The target, an mRNA interferase: MGVTSLAYQRGDVVWVDLDPATGSEINKCRPCLIVQRNAANETSPTTIVAPIGDARGAKGNVLNIFLAAGTGGVRKDSLVICNQIRTIDAVRIDGKLGAVPAPVMAAVEKGVRVILDL

The starting binder, a nanobody (VHH): QVQLQESGGGLVQAGGSLRLSCAASGRDIDIKLMGWFRQAPGKEREFVAAVWRISRTTYYADSVKGRFTISRDNAKNTVFLQMNSLKPEDTAVYYCAGTDYTYYYSDPSSYEYWGKGTQVTVSS

In silico complex, binder last:
Amino acid sequence: MGVTSLAYQRGDVVWVDLDPATGSEINKCRPCLIVQRNAANETSPTTIVAPIGDARGAKGNVLNIFLAAGTGGVRKDSLVICNQIRTIDAVRIDGKLGAVPAPVMAAVEKGVRVILDL
Amino acid sequence: QVQLQESGGGLVQAGGSLRLSCAASGRDIDIKLMGWFRQAPGKEREFVAAVWRISRTTYYADSVKGRFTISRDNAKNTVFLQMNSLKPEDTAVYYCAGTDYTYYYSDPSSYEYWGKGTQVTVSS
Repeated sequence: MGVTSLAYQRGDVVWVDLDPATGSEINKCRPCLIVQRNAANETSPTTIVAPIGDARGAKGNVLNIFLAAGTGGVRKDSLVICNQIRTIDAVRIDGKLGAVPAPVMAAVEKGVRVILDL
Repeated sequence: QVQLQESGGGLVQAGGSLRLSCAASGRDIDIKLMGWFRQAPGKEREFVAAVWRISRTTYYADSVKGRFTISRDNAKNTVFLQMNSLKPEDTAVYYCAGTDYTYYYSDPSSYEYWGKGTQVTVSS
């Protein structure tokens, strides 16, 4: 059986080009956290990511999960931005920086549940 | 150990054109973002343009939009700056720069690799 699969998995931090974007959508090339379940990653040309941005001194909240520099391969204190999750085609991915630990994934899951009212 | 080498600078009259090239060499030369900065005497180094490796998404300083075009050839690890409709205020040393990580494409402190620069002089 020939199945196109994503080379990356849930919890991976990858470089993604988010342009083009419209309005207040997060844009530019930046690290992103893969949040799509792996069963879907194994069978789809697309995945779902949460963008990662510069923390700029912020310590995070329920929707913006703090990553200390070094976590998942980020080089600066950063935030996983749960209210900007986005489906992307895997061709937008330009390599892996690392993976986040399970507690970070749990916090991101909570943030996604909150923003989606689940 | 990435090394950047610029070429194509020179003297040109106002209204003219120049094309700068910057070749990257070294081990594992897979630079995510490449671009150009410039510095005129007595002024701060300023952003000109940048381009991402895979998406080819480009960014330009407002002062050069519509006149300059950045492009890259990933097979040759080379970035180009086509400069048209040149003005005397474009006179500067142009530096090629690259980085594997940045949230801020126009901030020179975000760039890890720098060339030695090439002089562009635009006469009236």

The modelled site on the target included nonpolar residues (W15, P31, I52, V74, L97), acidic ones (D17, D54, D94) and basic ones (K28, R56, R75, K76, R92). Numbering is sequential along each chain, not an antibody scheme. All structures and outcomes were computed rather than measured, with binding changes reflecting how a structure predictor rated each interface.

## Mutant 1: K32R, I54L, Y101F

Replacing a residue in each CDR, with K32R, I54L and Y101F, gave a large predicted gain over the start. The starting nanobody had no reliable placement on the target, so there were no old contacts to compare. In the mutant, R32 in CDR1 lay against target W15 and hydrogen-bonded to the backbone of target D94. L54 in CDR2 rested on that aspartate and made a backbone hydrogen bond with it. F101 in CDR3 nestled among target W15, P31, V74, R75 and L97.

Such a largely nonpolar patch may suit a ring without tyrosine's hydroxyl, though this mutant could not apportion the credit. It became the working design.

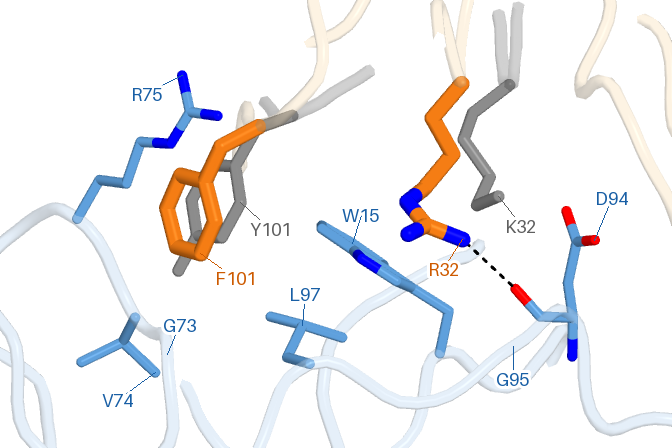
Y101F and K32R near target W15, V74, D94 and L97, with old side chains gray, new ones orange and target residues blue. Throughout, dashed lines are the polar contacts of just the one model drawn; the discussion ignores those that don't recur across predictions.

## Mutant 2: T57D, T102S, Y105R

With T57D in CDR2 and T102S and Y105R in CDR3, predicted affinity fell sharply. T57 had hydrogen-bonded to target D17, T102 had grazed target W15, and Y105 had leaned on target K28. The mutant could not be placed reliably. Charge repulsion is a plausible cause, since the old arrangement would put aspartate beside aspartate and arginine beside lysine.

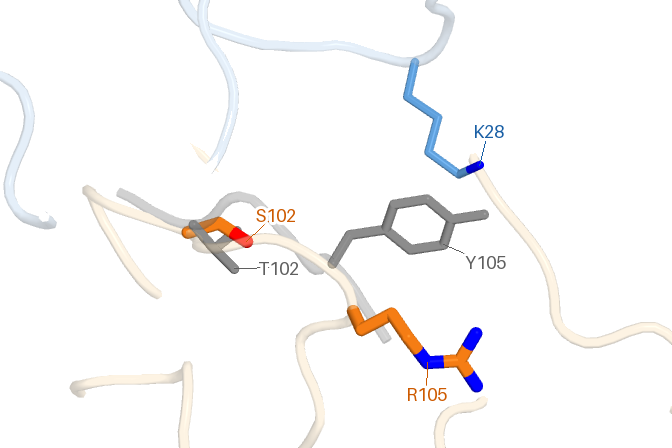
Y105R and T102S, shown with target K28.

## Mutant 3: Y59H, D100Y

Y59H in CDR2 with D100Y in CDR3 was predicted to be very harmful, and no convincing complex emerged. Y59 had hydrogen-bonded to the backbone of target C29, which the shorter histidine might not reach. D100 had only brushed target W15 and R75, but a bulky ring there could have crowded the neighbouring binder residue F101.

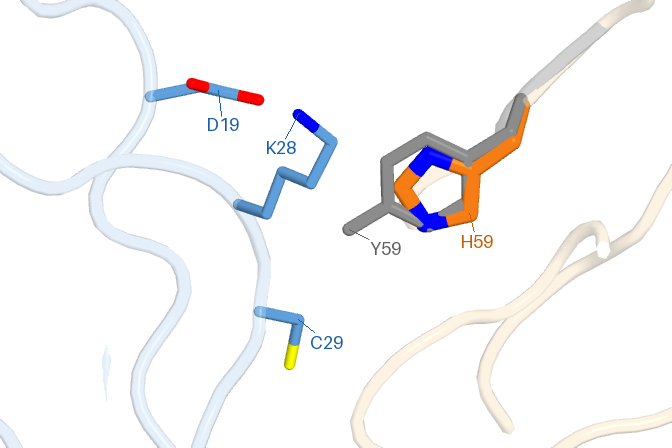
Y59H beside target D19, K28 and C29.

## Mutant 4: Y59S, D100K, F101L

The mutant carrying Y59S, D100K and F101L scored far below the working design, and its placement was uncertain. Serine was probably too short to keep Y59's bond to target C29, and lysine reversed a charge near target R75. Leucine also offered less flat surface than F101 had presented to the patch around target W15. Any of these could have contributed.

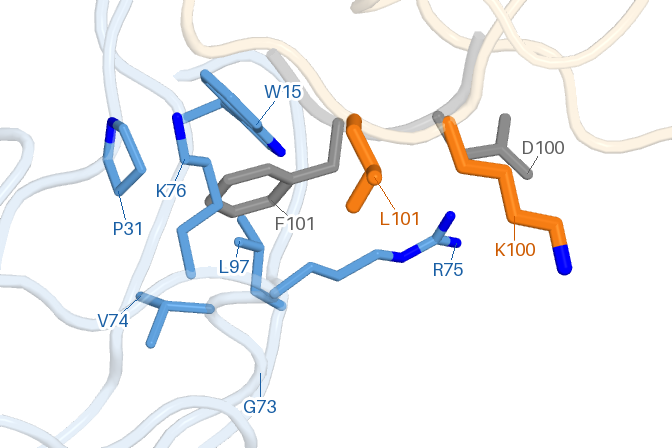
F101L and D100K among target W15, P31, V74 and R75.

## Mutant 5: S55L, T57V, F101L

Combining S55L and T57V in CDR2 with F101L brought a large predicted loss and left no dependable binding geometry. S55 had made only glancing contact with target D94. Valine resembles threonine in shape but lacks the hydroxyl that likely bonded T57 to target D17. Greasier side chains may have suited this acidic edge poorly, and the ring at binder position 101 was again missing.

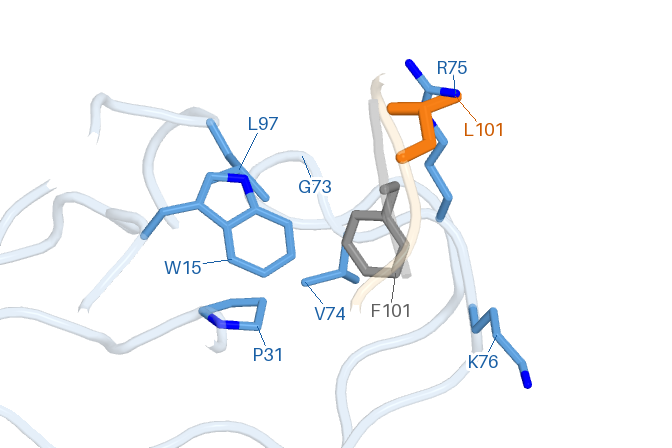
F101L with target W15, P31, V74 and L97.

## Mutant 6: R32Y, L54Y, D100I

Predicted affinity decreased steeply with R32Y, L54Y and D100I. R32 and L54 had both engaged target D94, while D100 had sat at the fringe of the interface. With no trustworthy model of the new complex, one can only infer that losing a positive charge and adding two large rings disturbed the fit around target D94.

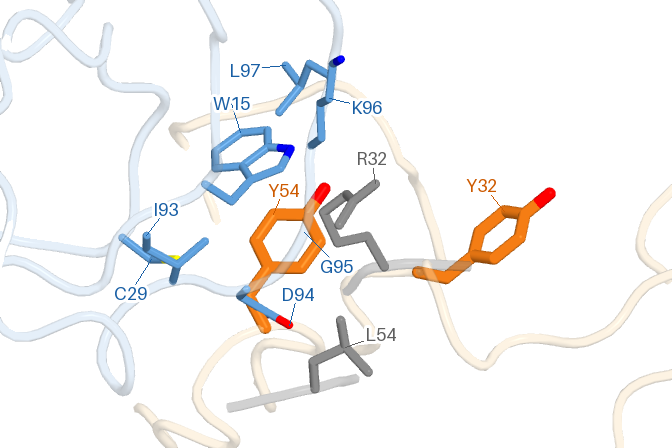
L54Y and R32Y near target W15, I93 and D94.

## Mutant 7: R53P, T57R, F101K

The replacements R53P, T57R and F101K were together predicted to be strongly harmful, and the nanobody lost its defined position. R53 had lightly touched target D94, and T57 had bonded to target D17. Proline could have distorted CDR2, while lysine in place of F101 would bring a charge into a mostly nonpolar patch next to target R75.

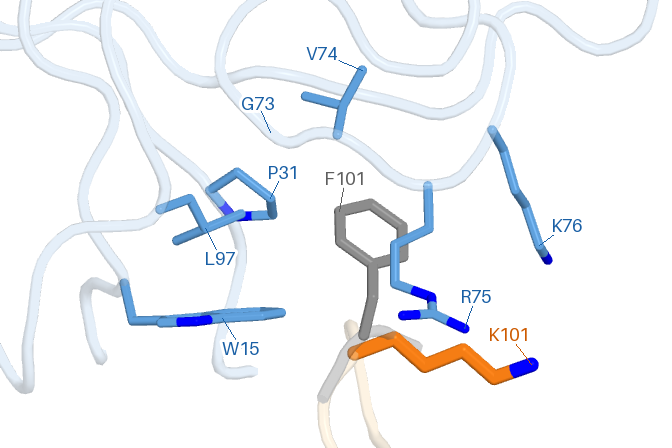
F101K with target W15, V74, R75 and L97.

## Mutant 8: I29V

Predicted affinity rose with the single CDR1 replacement I29V. Neither isoleucine nor valine kept a consistent contact with the target, but the interface shifted elsewhere. Binder R53 gained a salt bridge to target D94, and L54 settled against target R92. Meanwhile, the hydrogen bonds from T57 to target D17 and from Y59 to target C29 disappeared, as did the contact of Y103 with target I52.

The smaller side chain may have let the loops seat differently. This mutant became the working design.

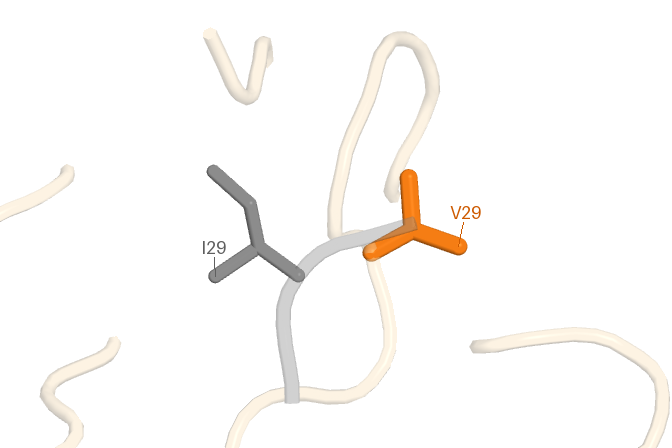
I29V, with no target residue close enough to draw.

## Mutant 9: R32K

Restoring the original lysine with R32K gave a predicted loss. In the working design, R32 had lain against target W15 and D94, bonded to the D94 backbone and formed a salt bridge with its side chain. K32 kept only the W15 contact and the backbone bond, and binder L54 came away from target R92.

Positive charge alone was therefore not enough. Arginine's longer reach and flat guanidinium group probably let it engage the ring and the carboxylate at once, and it stayed in the working design.

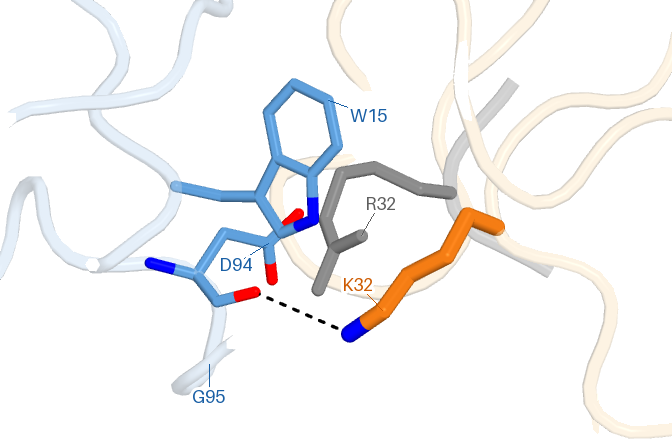
R32K beside target W15, D94 and G95.

## Mutant 10: R32Y, Y104H

R32Y paired with Y104H scored far below the working design and yielded no credible complex. Tyrosine could not reproduce R32's salt bridge to target D94. In CDR3, Y104 had rested on target D54 and hydrogen-bonded to both D54 and R56, a span that histidine may have been too short to cover.

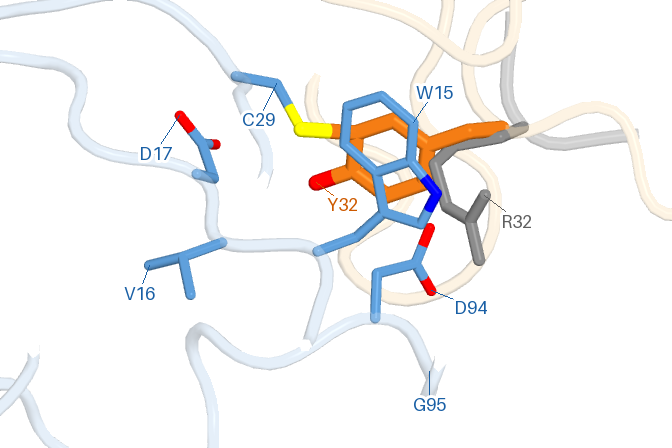
R32Y near target W15, D17 and D94.

## Mutant 11: F101L, Y103F, E112P

A large predicted loss followed the CDR3 replacements F101L, Y103F and E112P. F101 had occupied the patch by target W15. Y103 had lain across target P31, G53, D54 and K76 while hydrogen-bonding to S78, and E112 had formed a salt bridge with target R75. The mutant's contacts were unresolved, but proline cannot make that salt bridge and might have bent the loop. F101L again came with other changes, so its own cost remained unknown.

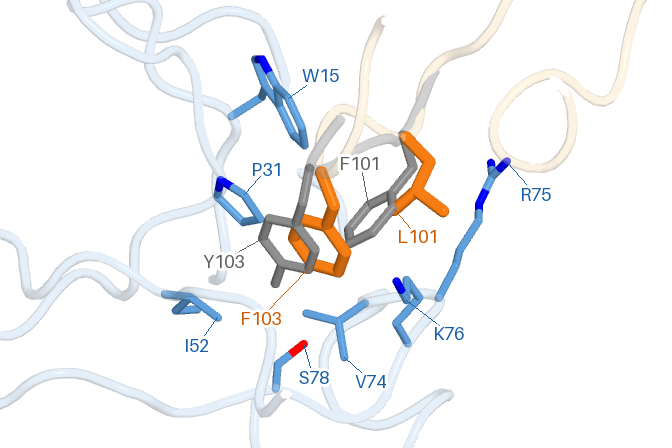
Y103F and F101L among target W15, P31, I52 and S78.

## Mutant 12: D30N, Y105H

With D30N in CDR1 and Y105H in CDR3, predicted affinity increased. Neither position held a lasting target contact in the working design or in the mutant, although binder S55 gained a hydrogen bond to target D17. The contacts did not explain how that arose or which replacement mattered. Both were carried into the working design.

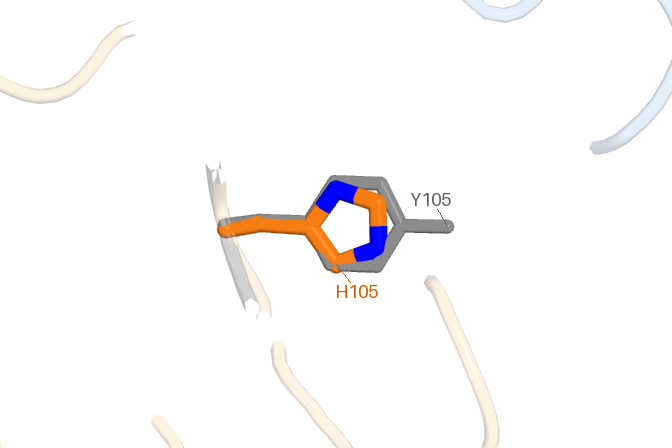
Y105H, with no target residue near enough to show.

## Mutant 13: R53F, T99D, Y104H

R53F, T99D and Y104H made predicted affinity fall a long way, leaving the binding mode undefined. Phenylalanine could not keep R53's salt bridge to target D94, and histidine again put Y104's bonds to target D54 and R56 at risk. T99 in CDR3 had no regular target contact, so any effect there may have been indirect.

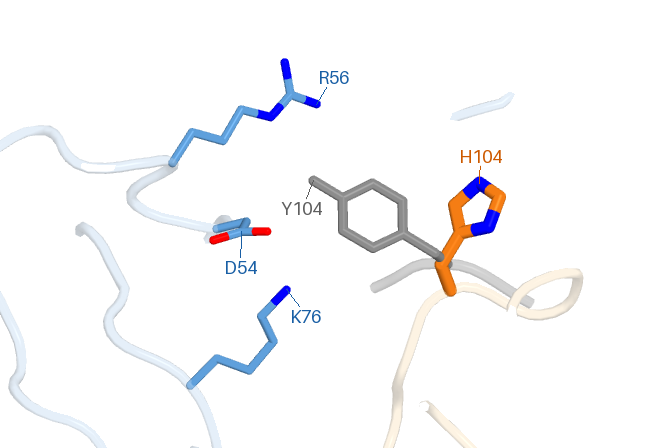
Y104H beside target D54, R56 and K76.

## Mutant 14: W52R, L54F, Y59F

The CDR2 set W52R, L54F and Y59F was predicted to be very harmful, and no reliable arrangement was found. W52 had pressed against target W15 and C29, and L54 against target R92 and D94, whereas Y59 by then only skimmed target K28. Trading a broad indole for a flexible, charged chain may have cost packing, and phenylalanine may have fitted poorly in leucine's space.

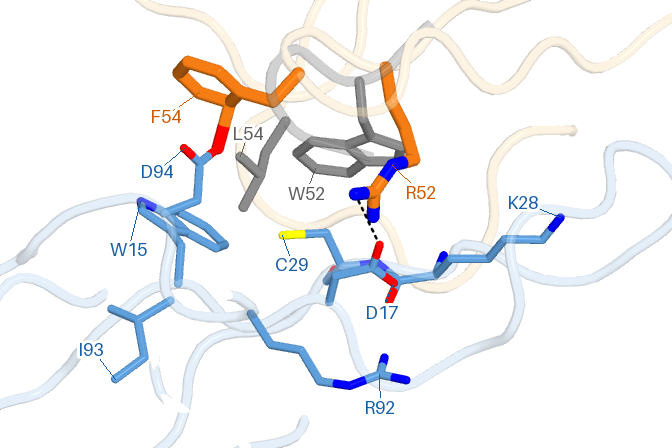
W52R and L54F near target W15, C29, R92 and D94.

## Mutant 15: Y103F

On its own, Y103F was predicted to be harmless, scoring about level with the working design. The ring kept its contacts with target P31, G53, D54 and K76 and added I52. Its hydrogen bond to target S78 was lost, as was the one from binder S55 to target D17. The hydroxyl thus seemed dispensable, perhaps offset by the extra packing, which suggests that mutant 11 suffered mainly from F101L, E112P or both. The working design kept Y103.

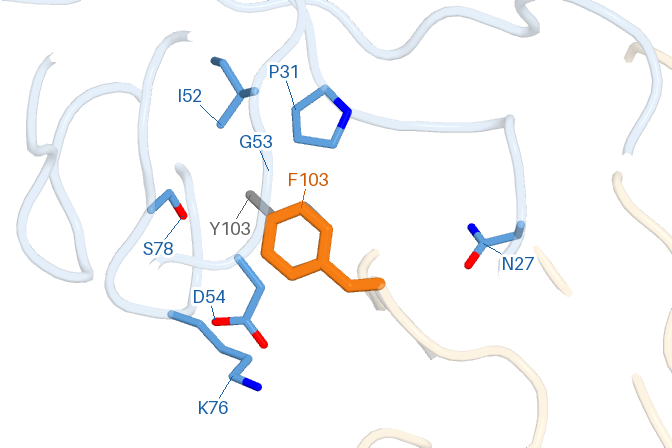
Y103F among target P31, I52, D54 and S78.

## The best design and what the predictions favor

The best design was mutant 12: QVQLQESGGGLVQAGGSLRLSCAASGRDVNIRLMGWFRQAPGKEREFVAAVWRLSRTTYYADSVKGRFTISRDNAKNTVFLQMNSLKPEDTAVYYCAGTDFTYYHSDPSSYEYWGKGTQVTVSS

It carried I29V, D30N, K32R, I54L, Y101F and Y105H. Its predicted affinity was far above that of the start, and its interface was modelled with moderate confidence.

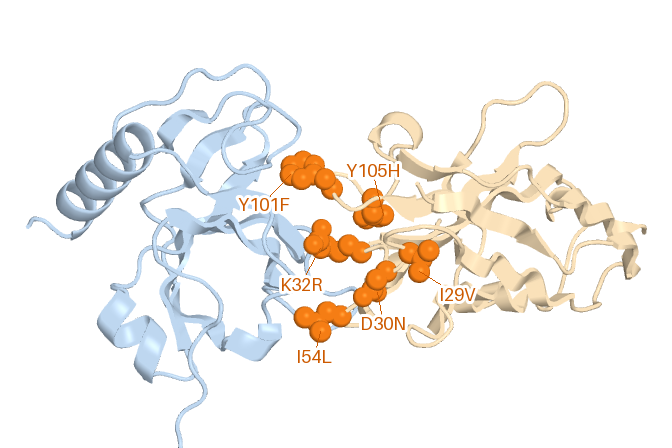
The final complex, with the target pale blue, the binder pale orange and side chains that differ from the start as orange spheres.

The predictions favor a binder that covers target W15 and its neighbours with aromatic side chains, here W52 and F101, and surrounds target D94 with R32, R53 and L54. Arginine over lysine at binder position 32 was isolated directly, as was valine over isoleucine at the noncontacting position 29. Binder position 103 accepted either tyrosine or phenylalanine. Polar partners completed the modelled interface: Y104 for target D54 and R56, S55 for target D17, and E112 for target R75.

The predictions argue against leucine or lysine at binder position 101, aromatic rings at 32, 53 or 54, histidine at 104, and like charges facing each other across the interface. Those warnings all came from combined replacements, so each is less certain individually.